The target is single-stranded DNA-binding protein from Pasteurellaceae: MSNQNINQYLLKVQVFATSRIDERSGVSQKTGKDWFIRTQEAYIDLGGQFPVMVKIPLQKDQIPYGPGNYYVQSG

The starting binder is a nanobody, numbered sequentially rather than by an antibody scheme: QVQLQESGGGLVQAGGSLRLSCTTSGLTDYLLALSWFRQAPGEEREFVGAIAWIGGRADYADSVKGRFTISRDNAKNTFYLQMNSLKTEDTAVYYCAAIVLDPRGGRRIFEYWGQGTQVTVSS

Here is the predicted structure of the unmutated complex.
Amino acid sequence: MSNQNINQYLLKVQVFATSRIDERSGVSQKTGKDWFIRTQEAYIDLGGQFPVMVKIPLQKDQIPYGPGNYYVQSG
Amino acid sequence: QVQLQESGGGLVQAGGSLRLSCTTSGLTDYLLALSWFRQAPGEEREFVGAIAWIGGRADYADSVKGRFTISRDNAKNTFYLQMNSLKTEDTAVYYCAAIVLDPRGGRRIFEYWGQGTQVTVSS
Repeated sequence: MSNQNINQYLLKVQVFATSRIDERSGVSQKTGKDWFIRTQEAYIDLGGQFPVMVKIPLQKDQIPYGPGNYYVQSG
Repeated sequence: QVQLQESGGGLVQAGGSLRLSCTTSGLTDYLLALSWFRQAPGEEREFVGAIAWIGGRADYADSVKGRFTISRDNAKNTFYLQMNSLKTEDTAVYYCAAIVLDPRGGRRIFEYWGQGTQVTVSS
């Protein structure tokens, strides 16, 4: 796997034990429907100098992602 | 399912400006980031910058920081790369990519790529 090695932009997502989980809900004044947004902070290594901070969407009853590294499934 | 198409590339003189567009379709609620990469002939693909889908924070490679700006038009699912103060070293094919979390709970991430748009900076 030498010359086509993905080490130059190996996509990975890191979740830290201190990752913030944000949760917001309300009722839309436009439609009258309940809305719900829940996110977990994570970082993506895109091959630059620093990881990029992103927010992972969580479903209402989903257990948040555990700390660790998560890797792209190629192809 | 997720489809990306770059546009706006062309020939520009050094010191000039160019604005690339990335038109997206099929995006899901599981999109994490939209990013720009570039690849010059005979070189490895390199990170240019990215914008987080939720929250809109943008981050850039040092080589373009201060000169390039990523923005997003939420209403049109279009992302832009504004390139100012262009240098001959910026000559490359520019790609946009979408980074998507696997919705099935497999803890996988998928990346989808556009076909690229050529930017040529002449002195």

All structures and binding outcomes here come from computational prediction, and none has been measured.

## Variant 1: E111L

Q: Glu111, in the binder's CDR3, rests against target Leu11. True or false: E111L would cost the binder some of its predicted binding.

A: False; predicted binding improves, and E111L enters the parent sequence, the best design so far. Leu111 keeps the same partner, while binder Leu101 gains contact with target Ile56, and binder Ile109 with target Lys12. A hydrocarbon side chain probably suits the neighboring leucine better than a charged carboxylate does.

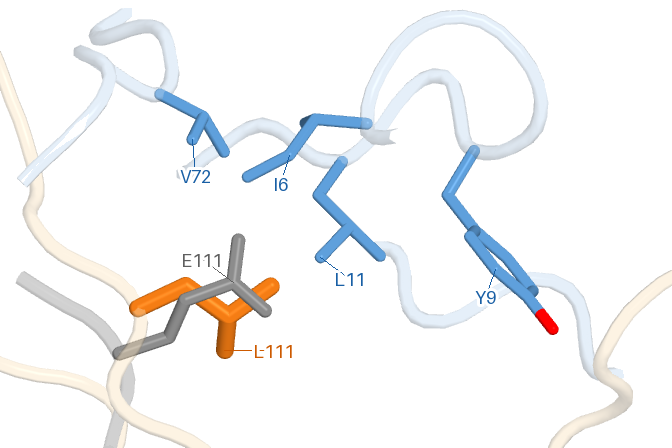
E111L, with the old side chain gray, the new one orange, and target Ile6, Tyr9, Leu11 and Val72 blue. These views use one predicted model apiece and draw its polar contacts as dashes; the text goes by what most predictions agree on, which may be fewer bonds.

## Variant 2: P103L

Q: Binder Pro103, in CDR3, only grazes target Tyr65. With P103L, is the binder expected to become less sticky?

A: No, about equally sticky in the prediction, so the parent sequence stands. Leu103 brushes target Pro57 and the binder shifts. It gains contacts with target Gly47, Val52 and Pro57 but loses others with Ile44, Ile56 and Tyr65, changes that may cancel out.

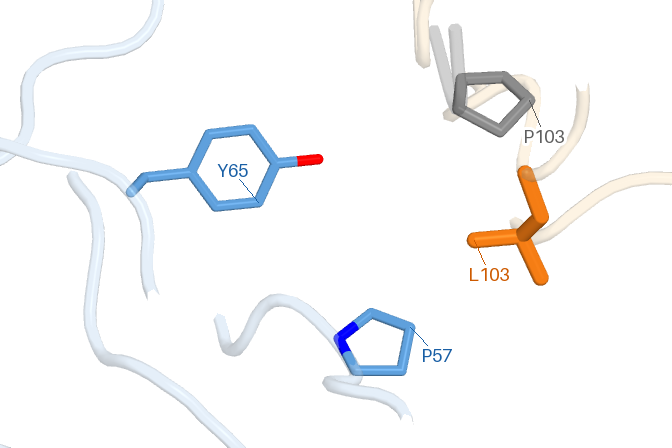
P103L with target Pro57 and Tyr65.

## Variant 3: L32E

Q: Binder Leu32, in CDR1, sits against the target's strand residues Ile44, Val54 and Ile56. Up, down or flat: how does L32E affect predicted binding?

A: Down, by a long way, and Leu32 stays. The variant cannot be placed reliably on the target, so its contacts are unknown. The likely problem is burying a charge among hydrophobic side chains, which cannot replace the water that glutamate gives up.

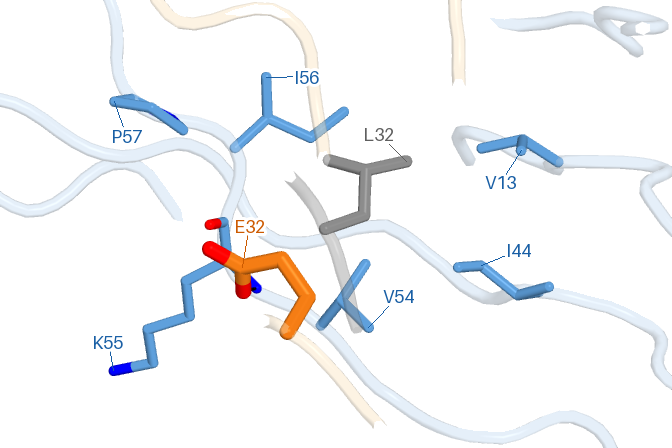
L32E with target residues including Ile44, Val54 and Ile56.

## Variant 4: I109D

Q: Binder Ile109, in CDR3, touches target Lys12, Val13, Tyr71 and Val72, and forms backbone hydrogen bonds with Tyr71 and Gln73. Is I109D tolerated without loss of predicted affinity?

A: Yes, with computed affinity about unchanged; the parent sequence keeps Ile109. The binder shifts, leaving Asp109 against only target Val72. Binder Arg107 loses its hydrogen bonds to target Pro67 and Tyr71, and binder Arg108 its packing against target Gln73. New contacts from binder Ile99 to target Leu11 and binder Pro103 to target Gln62 may compensate.

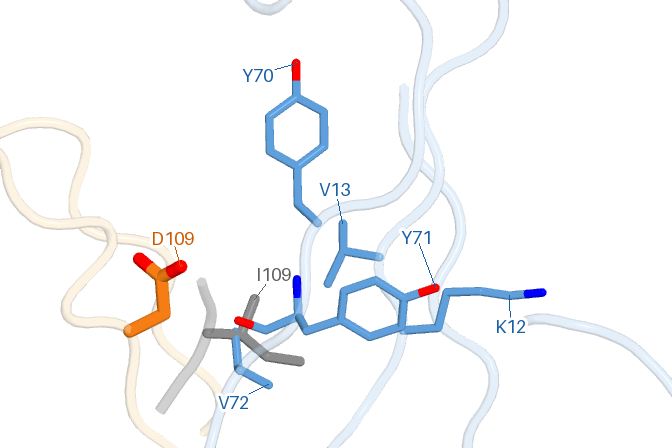
I109D with target Lys12, Val13, Tyr70, Tyr71 and Val72.

## Variant 5: I109L

Q: I109L replaces the same binder isoleucine, lying against target Lys12, Val13, Tyr71 and Val72, with its isomer. Would this tighten or loosen the modelled grip?

A: Loosen it, and the mutation is dropped. Leu109 retains the old contacts and adds target Tyr70, but binder Leu32 loses target Ile44 and Val54, and binder Phe110 loses target Gln73. The different branching may unsettle packing elsewhere. Since aspartate is tolerated, hydrophobicity alone does not explain this position.

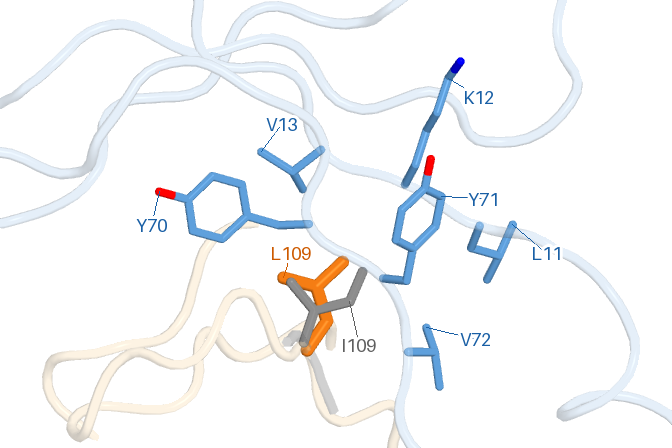
I109L with target residues including Val13, Tyr70, Tyr71 and Val72.

## Variant 6: P103Y

Q: Binder Pro103 makes only glancing contact with target Tyr65. True or false: P103Y would cost some predicted binding.

A: False; predicted binding rises, and P103Y joins the parent sequence. Tyr103 itself finds no stable partner. Binder Ala50 now meets target Val52, and the backbone of binder Gly106 hydrogen-bonds to target Tyr65. Meanwhile, binder Leu101 leaves target Ile56, and binder Arg107 loses its bonds to target Pro67 and Tyr71. The benefit may come from a reshaped loop, though the contacts do not explain why leucine fails to give it.

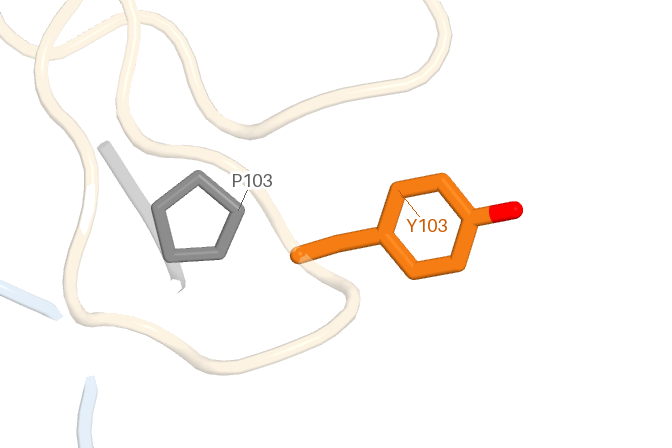
P103Y, with the old binder laid onto the new pose and no target residue close enough to draw.

## Variant 7: I109F

Q: Binder Ile109 now touches target Val13 and Val72 and pairs its backbone with that of Gln73. With I109F, is the binder predicted to become less sticky?

A: No, it is predicted to be stickier, and I109F is carried forward. Phe109 keeps those contacts and also reaches target Ile56, Tyr65 and Tyr70. Hydrogen bonds form from binder Arg107 to target Gln62 and between the backbones of binder Leu111 and target Gly75, while binder Gly106 loses its bond. The aromatic ring probably fills this hydrophobic, tyrosine-lined patch more fully than the smaller side chains do.

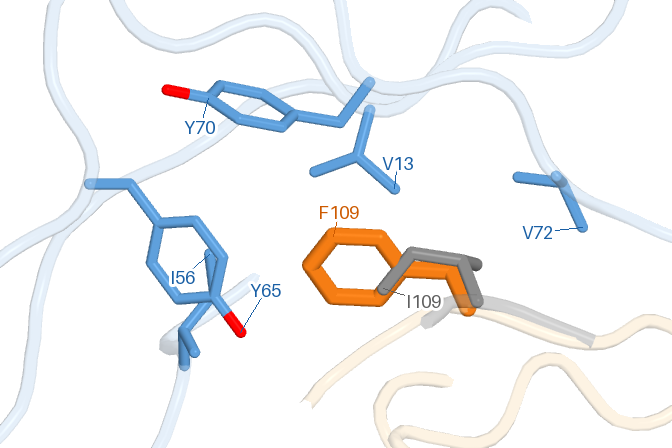
I109F with target Val13, Ile56, Tyr65, Tyr70 and Val72.

## Variant 8: G55D

Q: Binder Gly55, in CDR2, has no lasting contact with the target. Up, down or flat: where does G55D take computed binding?

A: Down, so glycine stays. Asp55 skims target Met53 and binder Arg107 gains target Gln59, but binder Ala52, Ile54 and Asp59 lose target Val54, Pro57 and Val52, respectively. CDR2 may need glycine's backbone freedom, or the absence of a charge here, to lie against this strand.

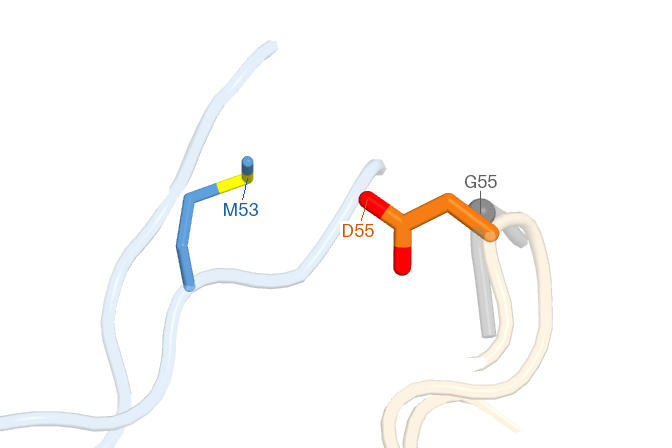
G55D with target Met53.

## Variant 9: L101V

Q: Binder Leu101, in CDR3, leans on target Pro57. Is L101V tolerated without loss of modelled affinity?

A: Yes, with little predicted change, and the parent sequence stands. Val101 still reaches target Pro57, while binder Arg107 trades its hydrogen bond to target Gln62 for packing against target Tyr65. A shorter hydrophobic side chain appears sufficient.

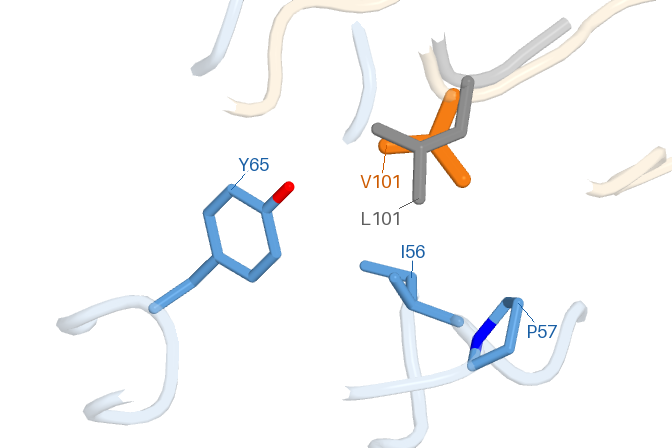
L101V with target Ile56, Pro57 and Tyr65.

## Variant 10: A33L

Q: Binder Ala33, in CDR1, scarcely reaches target Val54. Would A33L tighten or loosen the predicted grip?

A: Neither, likely, so alanine remains. Leu33 settles against target Leu46 and Val54, but binder Ala50 loses target Val52. There seems to be room for the larger side chain, with the added packing perhaps offset by that loss.

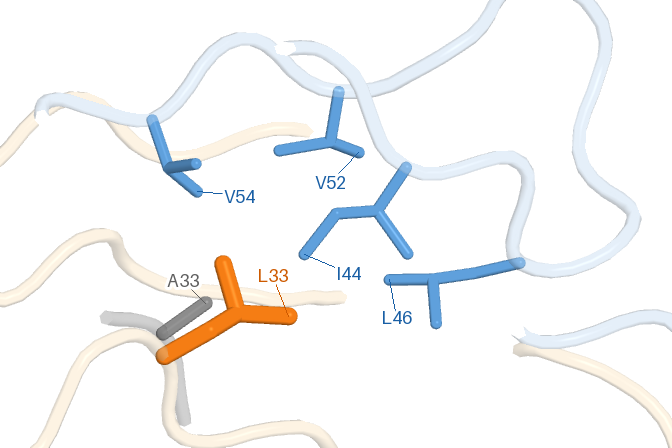
A33L with target Ile44, Leu46, Val52 and Val54.

## Variant 11: Y112G

Q: Binder Tyr112, in CDR3, lies against target Gly75. True or false: Y112G would cost some predicted binding.

A: True, predicted binding falls, and tyrosine is kept. Gly112 makes no consistent contact, and binder Phe110 also parts from target Gly75. Removing the ring probably takes away packing surface and leaves this end of the loop more flexible.

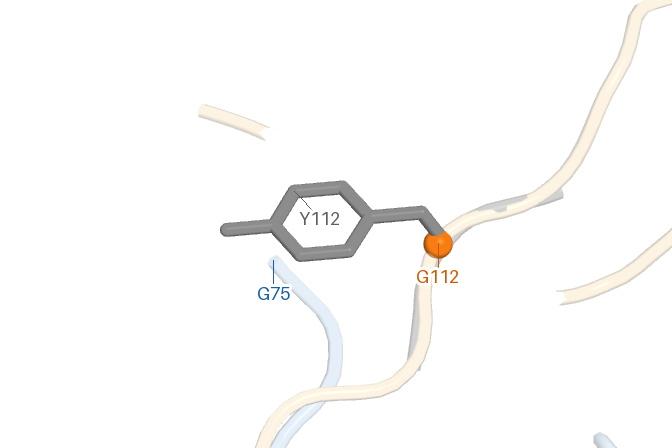
Y112G with target Gly75.

## Variant 12: R107G

Q: Binder Arg107, in CDR3, touches and hydrogen-bonds to target Gln62, while its backbone bonds to target Tyr65. Does R107G make the modelled binder less sticky?

A: No, it is predicted to be about as sticky, and the parent sequence is unchanged. Gly107 gives up target Gln62 but retains the backbone bond to target Tyr65. This suggests that the arginine side chain adds little, perhaps because water is an equally good partner for it.

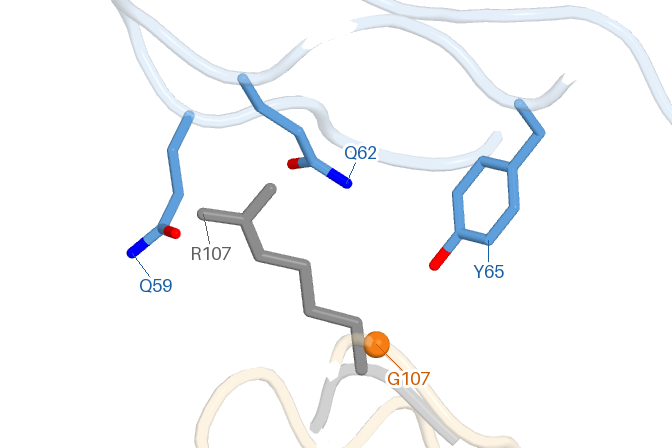
R107G with target Gln59, Gln62 and Tyr65.

## Variant 13: F110Y

Q: Binder Phe110, in CDR3, contacts target Gln73 and Gly75. Up, down or flat: how does F110Y affect predicted binding?

A: Flat, so phenylalanine stays. Tyr110 has the same partners, although binder Arg107 loses its hydrogen bond to target Gln62. The shared ring probably does the packing, with no evident benefit from the hydroxyl.

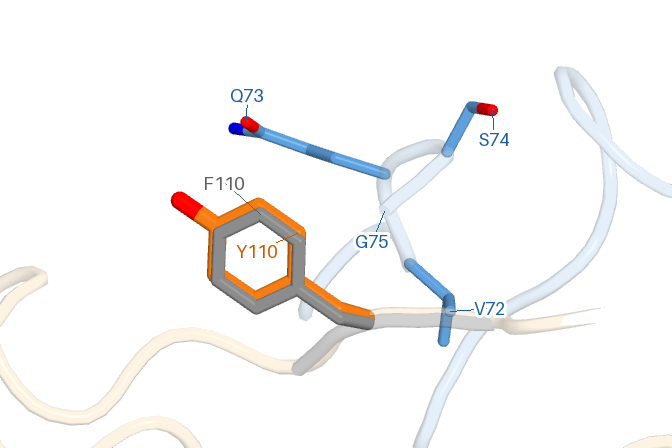
F110Y with target Val72, Gln73, Ser74 and Gly75.

## Variant 14: R108K

Q: Binder Arg108, in CDR3, just brushes target Gln73. Is R108K tolerated without loss of computed affinity?

A: Yes, predicted affinity is about the same, and the mutation is not adopted. Lys108 makes similarly faint contact, and binder Arg107 again loses its bond to target Gln62. Exchanging positive side chains probably matters little where contact is so slight.

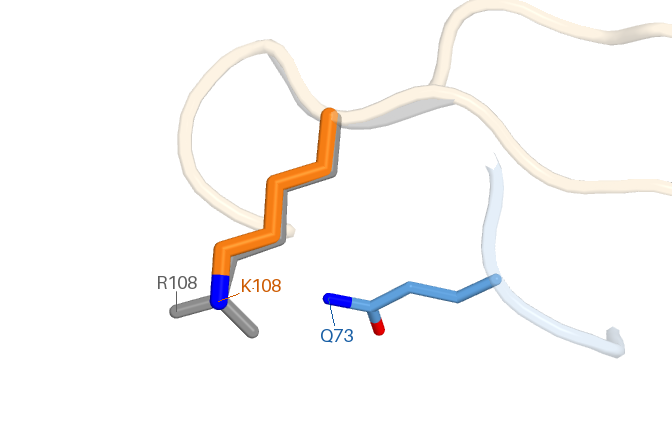
R108K with target Gln73.

## Variant 15: Y103R

Q: In the current parent sequence, binder Tyr103 rests on target Gln59. Would Y103R tighten or loosen the expected grip?

A: Probably neither, and tyrosine remains. Arg103 only grazes target Gln59, while binder Arg107 gains packing against target Tyr65 and loses its bond to target Gln62. The ring's direct contact seems dispensable, consistent with this position acting through loop shape.

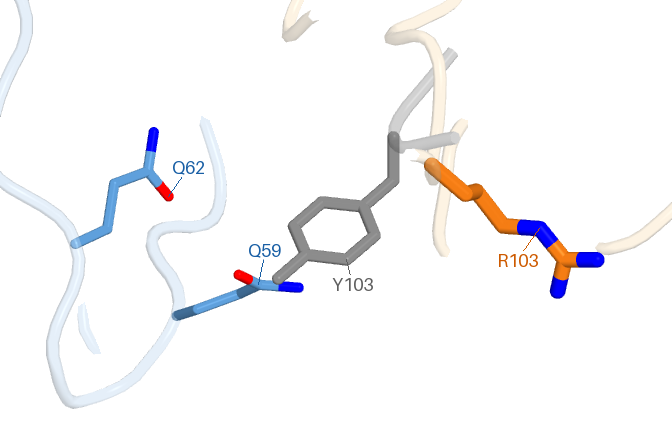
Y103R with target Gln59 and Gln62.

## Variant 16: I99T

Q: Binder Ile99, in CDR3, nestles against target Ile44 and Leu46. True or false: I99T would cost some predicted binding.

A: True, predicted binding weakens, and isoleucine is retained. Thr99 keeps target Ile44 but loses Leu46. Binder Phe47, Asp59 and Leu101 also lose target Gly47, Val52 and Pro57, respectively. Threonine is probably too small and polar to cover this hydrophobic surface.

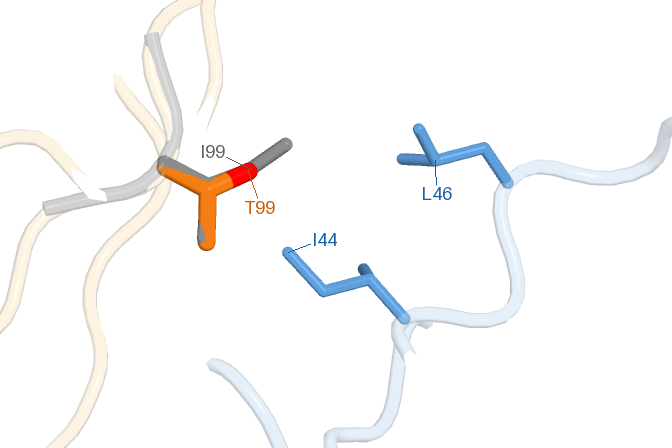
I99T with target Ile44 and Leu46.

## The resulting design

The best design is E111L/P103Y/I109F. It is predicted to bind far better than the starting nanobody, with moderate confidence in the modelled interface.

Its sequence is: QVQLQESGGGLVQAGGSLRLSCTTSGLTDYLLALSWFRQAPGEEREFVGAIAWIGGRADYADSVKGRFTISRDNAKNTFYLQMNSLKTEDTAVYYCAAIVLDYRGGRRFFLYWGQGTQVTVSS

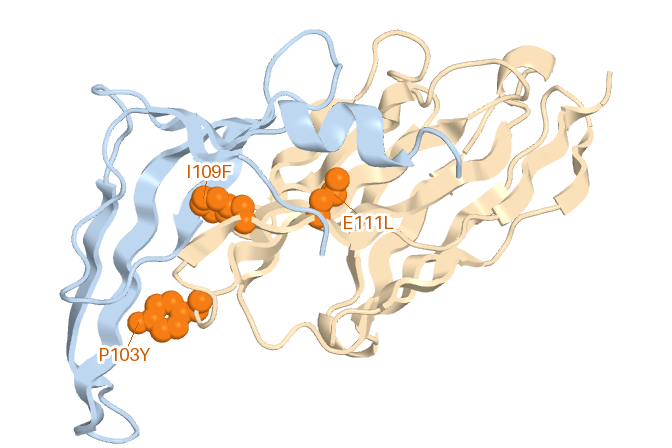
The whole final complex, with the target pale blue, the binder pale orange and the side chains changed by E111L/P103Y/I109F as orange spheres.

## What this target wants

The predictions favor a binder that covers the target's hydrophobic strands and adjoining loops with well-fitting nonpolar side chains. Binder Leu32 covers target Val54 and Ile56, and binder Ile99 covers target Ile44 and Leu46. At binder position 109, phenylalanine does best of the residues tried, spanning target Val13, Ile56, Tyr65, Tyr70 and Val72. At binder position 111, leucine is preferred to glutamate beside target Leu11.

The favored design also pairs the backbone of binder residues 109 and 111 with the target's Gln73 to Gly75 stretch, with binder Tyr112 packed alongside. Loop shape appears to matter too: glycine is favored over aspartate at binder position 55, and tyrosine over proline at 103, where arginine does about as well as tyrosine. Binder positions 33, 101, 107, 108 and 110 accept the mutations tried without predicted gain.

Above all, the predictions argue against a negative charge at binder position 32. They also disfavor a smaller polar residue at 99, aspartate at 55, glycine at 112 and leucine at 109, however conservative that last mutation looks.